# Substitutions in a minibinder against a Massilia cavernae copper chaperone

An aspartate on a β-strand of the Massilia cavernae copper chaperone marked the target site, where it met aromatic, aliphatic and charged side chains of an 86-residue helical minibinder. All structures and effects described here were predicted by a structural model and, though plausible, remain unverified.

Target sequence: MSHNARIDAPIHMREIPMTYINLQLASSLHEAAVSRVVRALRAVPGVHAVDAQSEKSTVGINFDQDRTSQQELENVLADIGHRAKQNHSNGSCCGSCGG

Starting binder: SEPLLESIAFLAIMIVRQAADGEDIRDAARQFRRLLRRAPGISAEEIIARAERHVERRYSDMPRRERRRLLRRVRRVIRRGVRRRQ

This is the structural model for those sequences.
């Protein structure tokens, strides 16, 4: 049972490229902008569902990692004026930008 | 496994919400079924628990009655999808 079946994979990581992320936007998401954000993200190949919530200024995205990436989706958001918070948590302004 | 579970639960929620808005659900439904077939070891109960957690975290401002109705429909989608997986 041991060492035989495991060697065939890393194929498991390759065959299940679908993932979900939830991005916090850097600025408030106005309700009027929700449709534009959803449309822009859904236009990216590999994106299958988008949930933009104006009340929380968040965007949930289900996408295929073989066809796109979190960075590409963040770039799309930035291009339309709805930049996501950066993952290094150092916004721009200072030593007080979150902590 | 965990990214797959999160994706399946999210797609089930979006199928219900998009259908309620009169939007085309064909792509979301296709991906939902595809992922279920690739996850034969994930039970309906596991997917439902993840969807419930997602709704609690992401739709906390939704009125309680509306959240309960959403979850009832999501549970139905998930159970039907798992039953048809084979």
């Amino acid at each position: 049972m041991s060492h035989n079946a495991r060697i065939d994979a890393p194929i498991h990581m390759r065959e299940i490229p679908m993932t979900y992320i939830n991005l916090q936007l850097a600025s408030s998401l106005h309700e009027a902008a929700v449709s534009r954000v959803v449309r822009a993200l859904r236009a990216v190949p590999g994106v299958h569902a988008v949930d933009a919530q104006s009340e929380k200024s968040t965007v949930g995205i289900n996408f295929d990692q073989d066809r796109t990436s979190q960075q590409e989706l963040e770039n799309v958001l930035a291009d339309i004026g709805h930049r996501a918070k950066q993952n290094h948590s150092n916004g721009s302004c200072c030593g007080s930008c979150g902590g | 496994s965990e990214p797959l579970l999160e994706s399946i639960a999210f797609l089930a929620i979006m199928i219900v919400r998009q259908a309620a808005d009169g939007e085309d659900i064909r792509d979301a439904a296709r991906q939902f079924r595809r992922l279920l077939r690739r996850a034969p070891g994930i039970s309906a109960e596991e997917i439902i628990a993840r969807a419930e957690r997602h709704v609690e975290r992401r739709y906390s401002d939704m009125p309680r009655r509306e959240r309960r109705r959403l979850l009832r429909r999501v549970r139905r989608v998930i159970r039907r999808g798992v039953r048809r997986r084979q």

The binder's first helix lay across target Tyr20, Ala49, Asp51 and Asn62. Its second helix met target Met18 and His48, while the third helix and following loop reached target Gln53 and Lys56. Each candidate was made from, and compared with, the best design so far, called the reference. All substitutions were in the binder.

## S7W and Y59N

Binder Ser7 hydrogen-bonded to target Asn62, while binder Tyr59 hydrogen-bonded to target Asp51 and lay against Gln53. The prediction for S7W with Y59N: a much worse binder. No reliable binding arrangement emerged. Tryptophan may have crowded a small polar site, and asparagine lacked the tyrosine's reach, but the effects could not be separated.

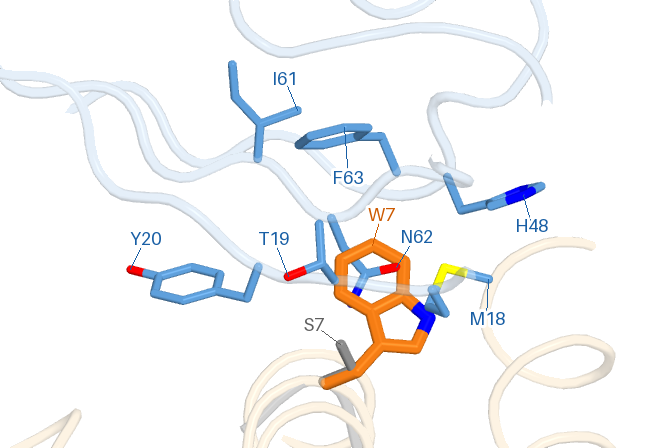
S7W laid onto the reference pose near target Met18, Tyr20 and Asn62, with the old side chain gray, the new one orange and target residues blue. Here and below, any dashes link polar atoms that lie close in one sampled model; the text counts only contacts that most of the models share.

## S7T and F10R

Beside the Ser7 hydrogen bond, binder Phe10 covered target Tyr20, Ala49, Asp51, Gly60 and Asn62. Given S7T and F10R, the candidate was expected to fall far short of the reference. Its position on the target was uncertain. Burying a charge in place of the ring was a plausible cost, although threonine's extra methyl group may also have interfered.

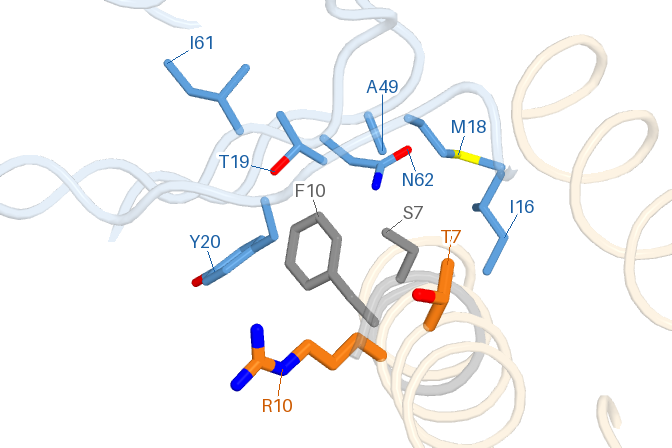
F10R and S7T near target Tyr20, Ala49 and Asn62.

## R17H and D27N

Binder Arg17 formed a salt bridge with target Asp51, and binder Asp27 hydrogen-bonded to target His48. The computed effect of R17H with D27N was strongly unfavorable for binding. No dependable complex was obtained. Histidine, shorter and mostly neutral, probably could not replace the salt bridge, though neither substitution was examined alone.

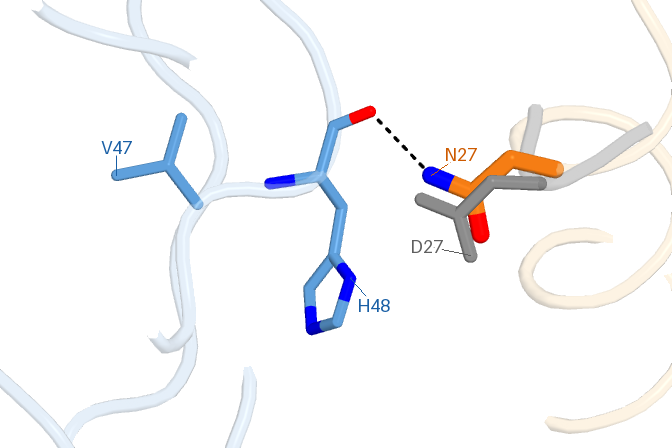
D27N beside target Val47 and His48.

## M14V

Binder Met14 rested on target Ala49 and Asp51. If tested, M14V would be expected to come out far behind the reference. Valine reached only Ala49. Binder Arg58 shifted from target Asn22 toward Tyr20 and Asp51, while binder Leu11 and Glu23 lost their respective contacts with target Asn62 and Arg42. The short, branched side chain apparently could not span methionine's patch.

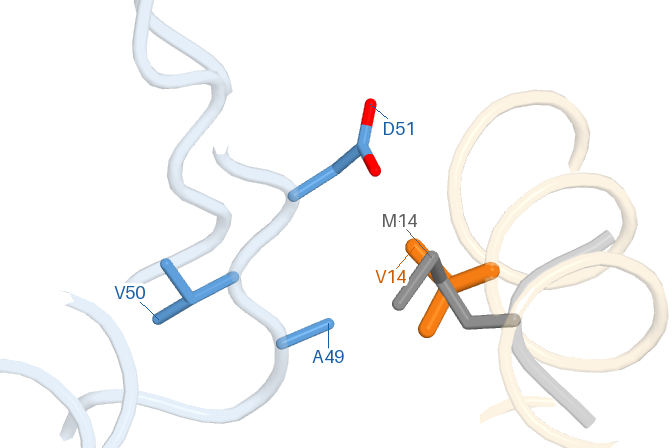
M14V beside target Ala49, Val50 and Asp51.

## F10Y

The ring of binder Phe10 sat centrally on the target strands, over Ala49 and Gly60. The F10Y candidate probably bound much less strongly, according to the model, which could not place it with confidence. Since only a hydroxyl had been added, the site seemed to lack room or a hydrogen-bond partner at the ring's tip.

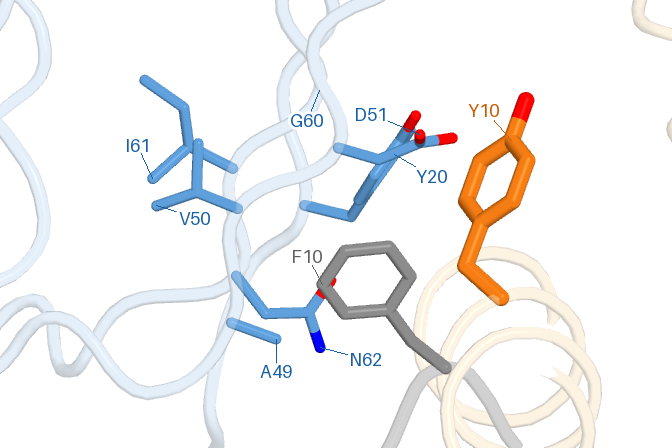
F10Y among target Tyr20, Ala49, Asp51, Gly60 and Asn62.

## E6D

Binder Glu6 lay against target Tyr20. E6D was predicted to bind less tightly than the reference. Aspartate still touched Tyr20, but binder Arg17 lost its salt bridge to target Asp51, and binder Arg58 traded target Asn22 for Tyr20 and Asp51. The shorter side chain may have offered the aromatic ring less nonpolar surface.

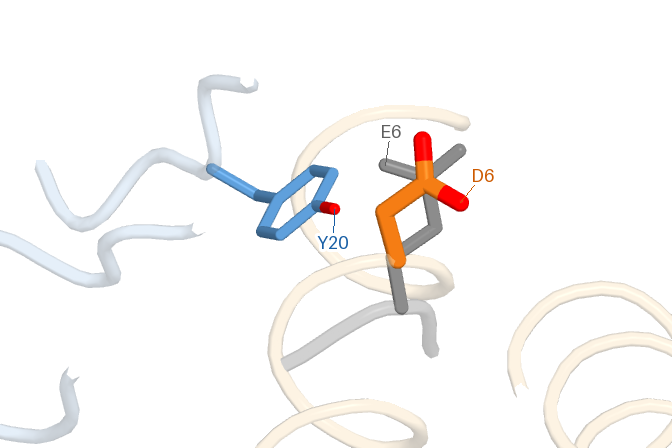
E6D beside target Tyr20.

## R38N and Y59Q

Binder Arg38 grazed target Glu15, whereas binder Tyr59 engaged target Asp51 and Gln53. R38N with Y59Q gave a much worse predicted binder. Asn38 settled against target Ile16 and binder Arg58 gained bonds to Asp51, but Gln59 scarcely reached the tyrosine's former partners. Losing that ring and its hydrogen bond was a likely cause, though not an isolated one.

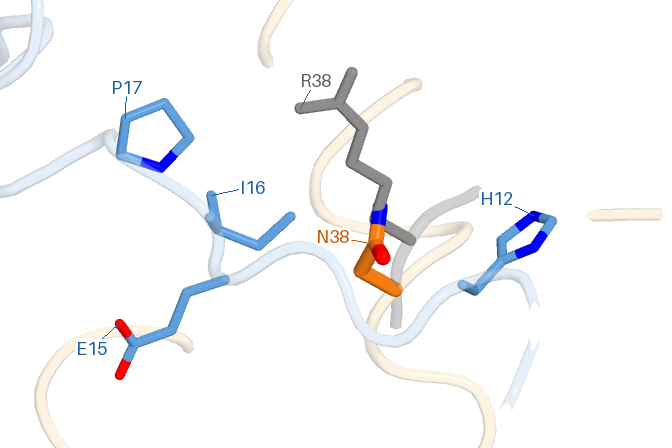
R38N near target His12, Glu15, Ile16 and Pro17.

## F10M and D27S

Binder Phe10 spanned the strands between target Tyr20 and Asp51, and binder Asp27 bonded to target His48. With F10M and D27S, binding was expected to fall well below that of the reference. No convincing pose was found. Flexible methionine may have been a poor substitute for a flat ring, while serine's share remained unknown.

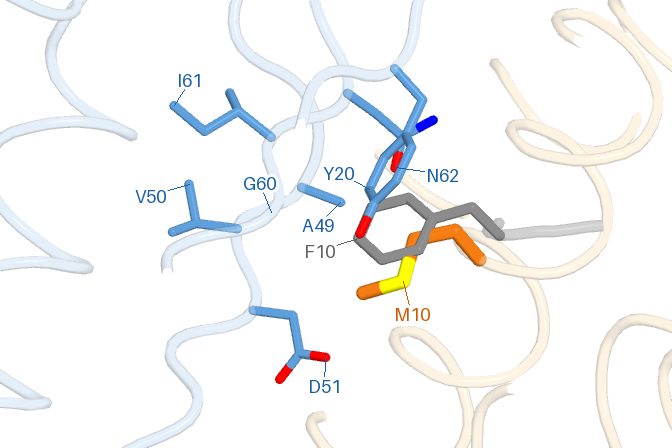
F10M among target Tyr20, Ala49, Asp51 and Asn62.

## L4M and Q31A

Binder Leu4 touched target Ile16, and binder Gln31 lay against target Met18 and His48. The modelled effect of L4M with Q31A was favorable for binding, and this candidate became the reference.

Met4 only brushed Ile16, while Ala31 kept the glutamine's partners. Binder Arg34 gained packing with target Met18, and binder Arg58 left target Asn22 for a salt bridge with Asp51 and a hydrogen bond to its backbone. The bond from binder Asp27 to target His48 disappeared. Small, helix-favoring alanine may have let the second helix seat better, but the gain belonged to the pair.

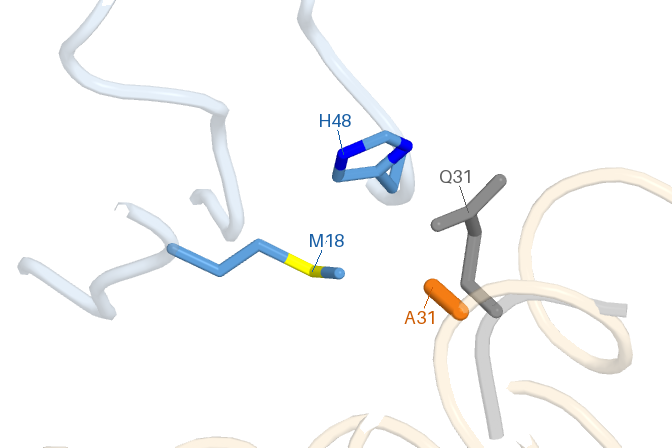
Q31A beside target Met18 and His48.

## F10Y and L35F

Binder Phe10 now also touched target Ile61, and binder Leu35 rested on target Met18. In a test, F10Y with L35F would be expected to trail the new reference by a wide margin. The binding arrangement was unresolved. Tyrosine alone had been damaging earlier and could explain the result, leaving the effect of Phe35 unclear.

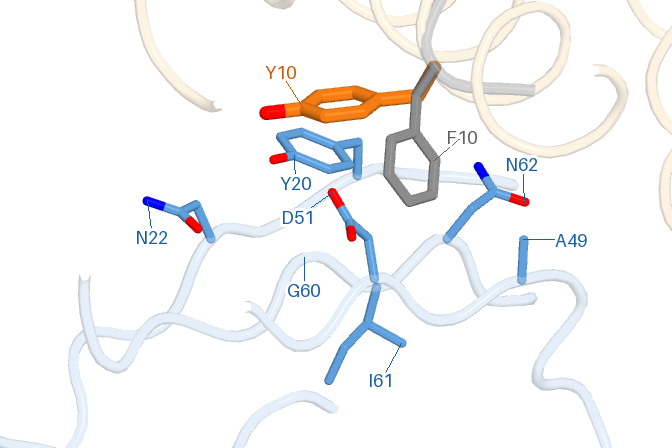
F10Y laid onto the reference pose among target Tyr20, Asp51, Gly60 and Asn62.

## S7E and L35M

Binder Ser7 hydrogen-bonded to target Asn62 and the backbone of Tyr20, while binder Leu35 met target Met18. The candidate carrying S7E and L35M was predicted to bind far less strongly. It adopted no trustworthy pose. As with tryptophan and threonine, glutamate may have been too large for serine's site, although each came with a second substitution.

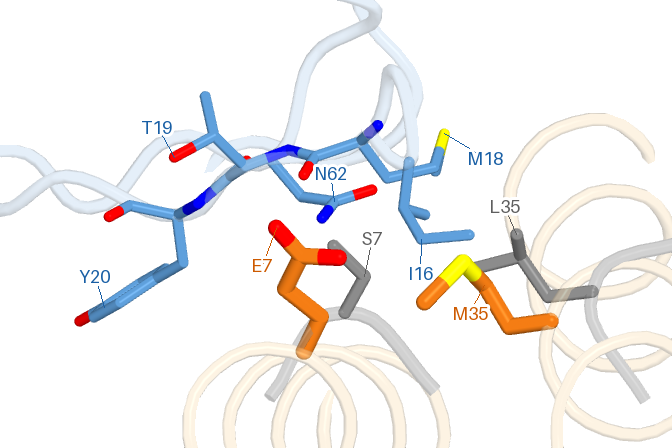
S7E and L35M near target Ile16, Met18, Tyr20 and Asn62.

## E6M

Binder Glu6 still leaned on target Tyr20. E6M was expected to bind more tightly than the reference, and it was carried forward with L4M and Q31A. Methionine touched the same residue, so the contacts alone did not explain the gain. A long, uncharged side chain probably suited the ring better, consistent with the poorer result for short, charged aspartate.

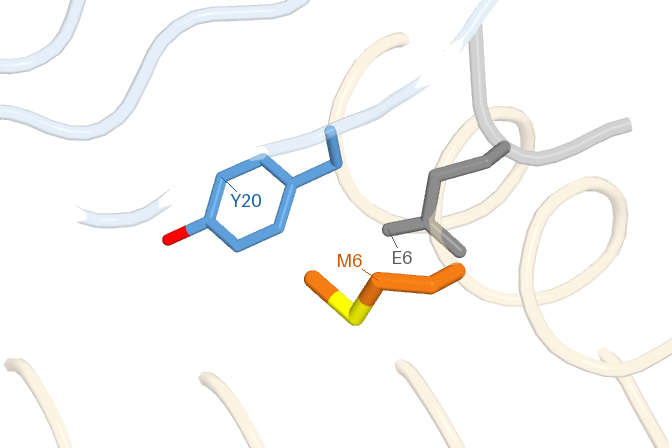
E6M beside target Tyr20.

## P3R and M14V

Binder Pro3 had no persistent target contact, while binder Met14 covered target Ala49 and Asp51. The prediction for P3R with M14V: a much worse binder. Arg3 only skimmed target Ile16, Met18 and Thr19, and Val14 again lost Asp51. The arginine apparently offered nothing to offset valine's shorter reach and may have carried its own cost.

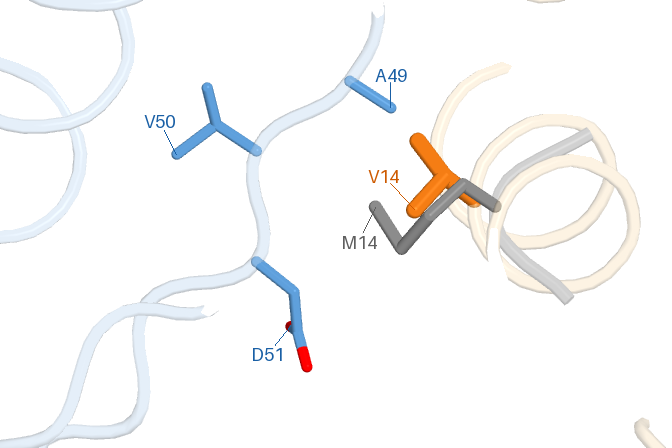
M14V near target Ala49, Val50 and Asp51.

## H54V and R58W

Binder His54 made only glancing contact with target Tyr20. Binder Arg58 formed a salt bridge with target Asp51 and hydrogen-bonded to Asn22, Thr58 and the Asp51 backbone, while its own backbone bonded to target Gln53 and Lys56. Given H54V and R58W, the candidate was expected to fall far short of the reference. It could not be placed reliably. Tryptophan's inability to reproduce the arginine's polar network was the likelier cause, though valine may have contributed.

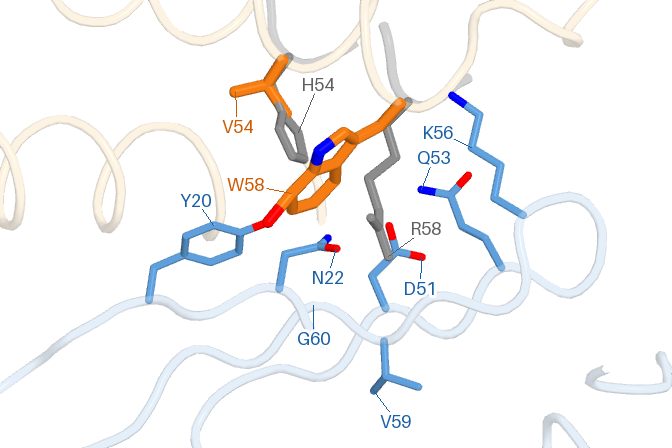
R58W and H54V near target Tyr20, Asn22, Asp51 and Gln53.

## L11N

Binder Leu11 packed against target Asn62. The computed effect of L11N was unfavorable for binding. Asn11 formed a hydrogen bond to Asn62, and binder Asp61 lost its packing with target Glu55. The new bond probably did not repay the loss of nonpolar surface and the cost of stripping water from an amide.

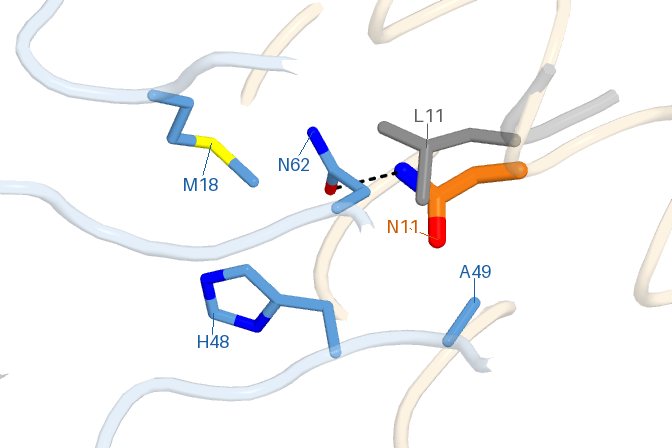
L11N near target Met18, His48, Ala49 and Asn62.

## L11N and H54F

In the reference, binder Leu11 met target Asn62 and binder His54 hardly reached target Tyr20. If tested, L11N with H54F would be expected to finish far behind. Asn11 again bonded to Asn62, and Phe54 packed against target Tyr20 and the terminal Gly99. Binder Arg38 lost its bond to the backbone of target Arg14, and binder Asp61 its packing with target Glu55. The deficit exceeded that of L11N alone, suggesting that phenylalanine added a penalty despite its new contacts.

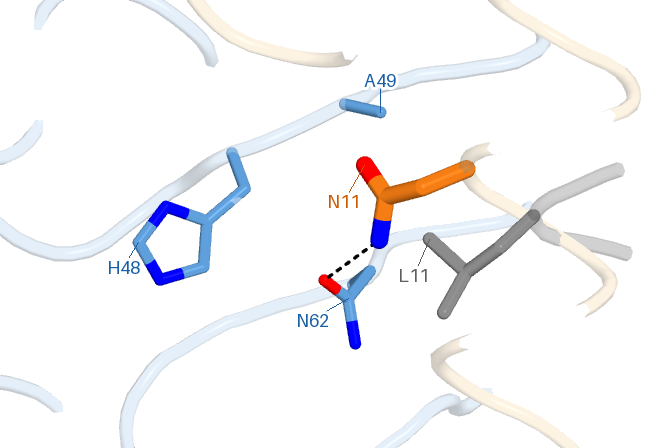
L11N beside target His48, Ala49 and Asn62.

## M14V with Met4, Met6 and Ala31 present

Binder Met14 still bridged target Ala49 and Asp51. In the model, the M14V candidate probably bound less strongly than the reference. Valine retained only Ala49. Binder Arg58 lost hydrogen bonds to target Asn22 and the Asp51 backbone, and binder Arg38 its bond to target Arg14. The recurring loss of packing on Asp51 pointed to a need for methionine's length.

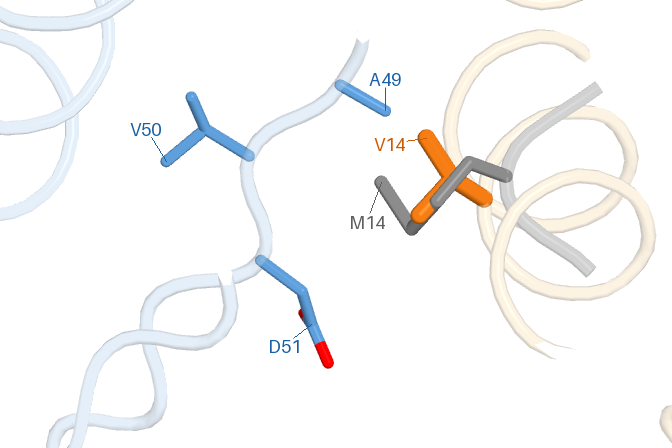
M14V with target Ala49, Val50 and Asp51.

## L4M, E6M and Q31A together

The best design carried L4M, E6M and Q31A. It was predicted to bind far better than the starting design, with a confidently modelled interface.

Final binder: SEPMLMSIAFLAIMIVRQAADGEDIRDAARAFRRLLRRAPGISAEEIIARAERHVERRYSDMPRRERRRLLRRVRRVIRRGVRRRQ

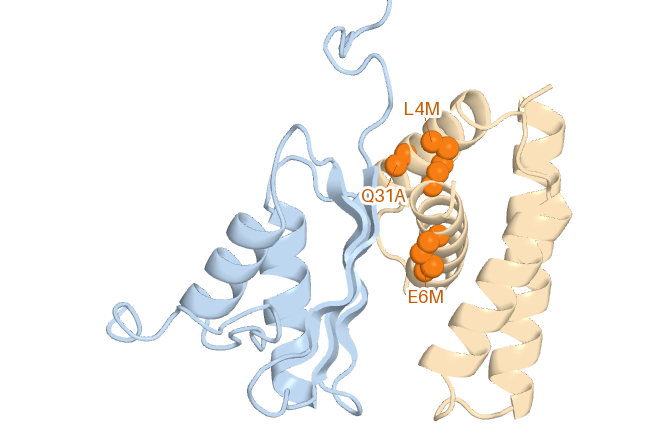
The final complex, with the target pale blue, the binder pale orange and the side chains changed by L4M, E6M and Q31A as orange spheres.

The predictions favored a largely nonpolar first helix against the target strands: phenylalanine at binder position 10, leucine at 11, and long methionines at 14, over target Ala49 and Asp51, and at 6, against target Tyr20. Alanine at 31, facing target Met18 and His48, was favored together with methionine at 4. Paired substitutions suggested, less directly, keeping the small binder Ser7 beside target Asn62, and binder Arg17, Arg58 and Tyr59 as charged or hydrogen-bonding partners for target Asp51.

The predictions disfavored adding even a hydroxyl to the binder's central ring, shortening the side chain at 6 or 14, and trading leucine's packing at 11 for a hydrogen bond. Candidates that enlarged position 7 or replaced a polar partner of target Asp51 also consistently fared poorly in the model.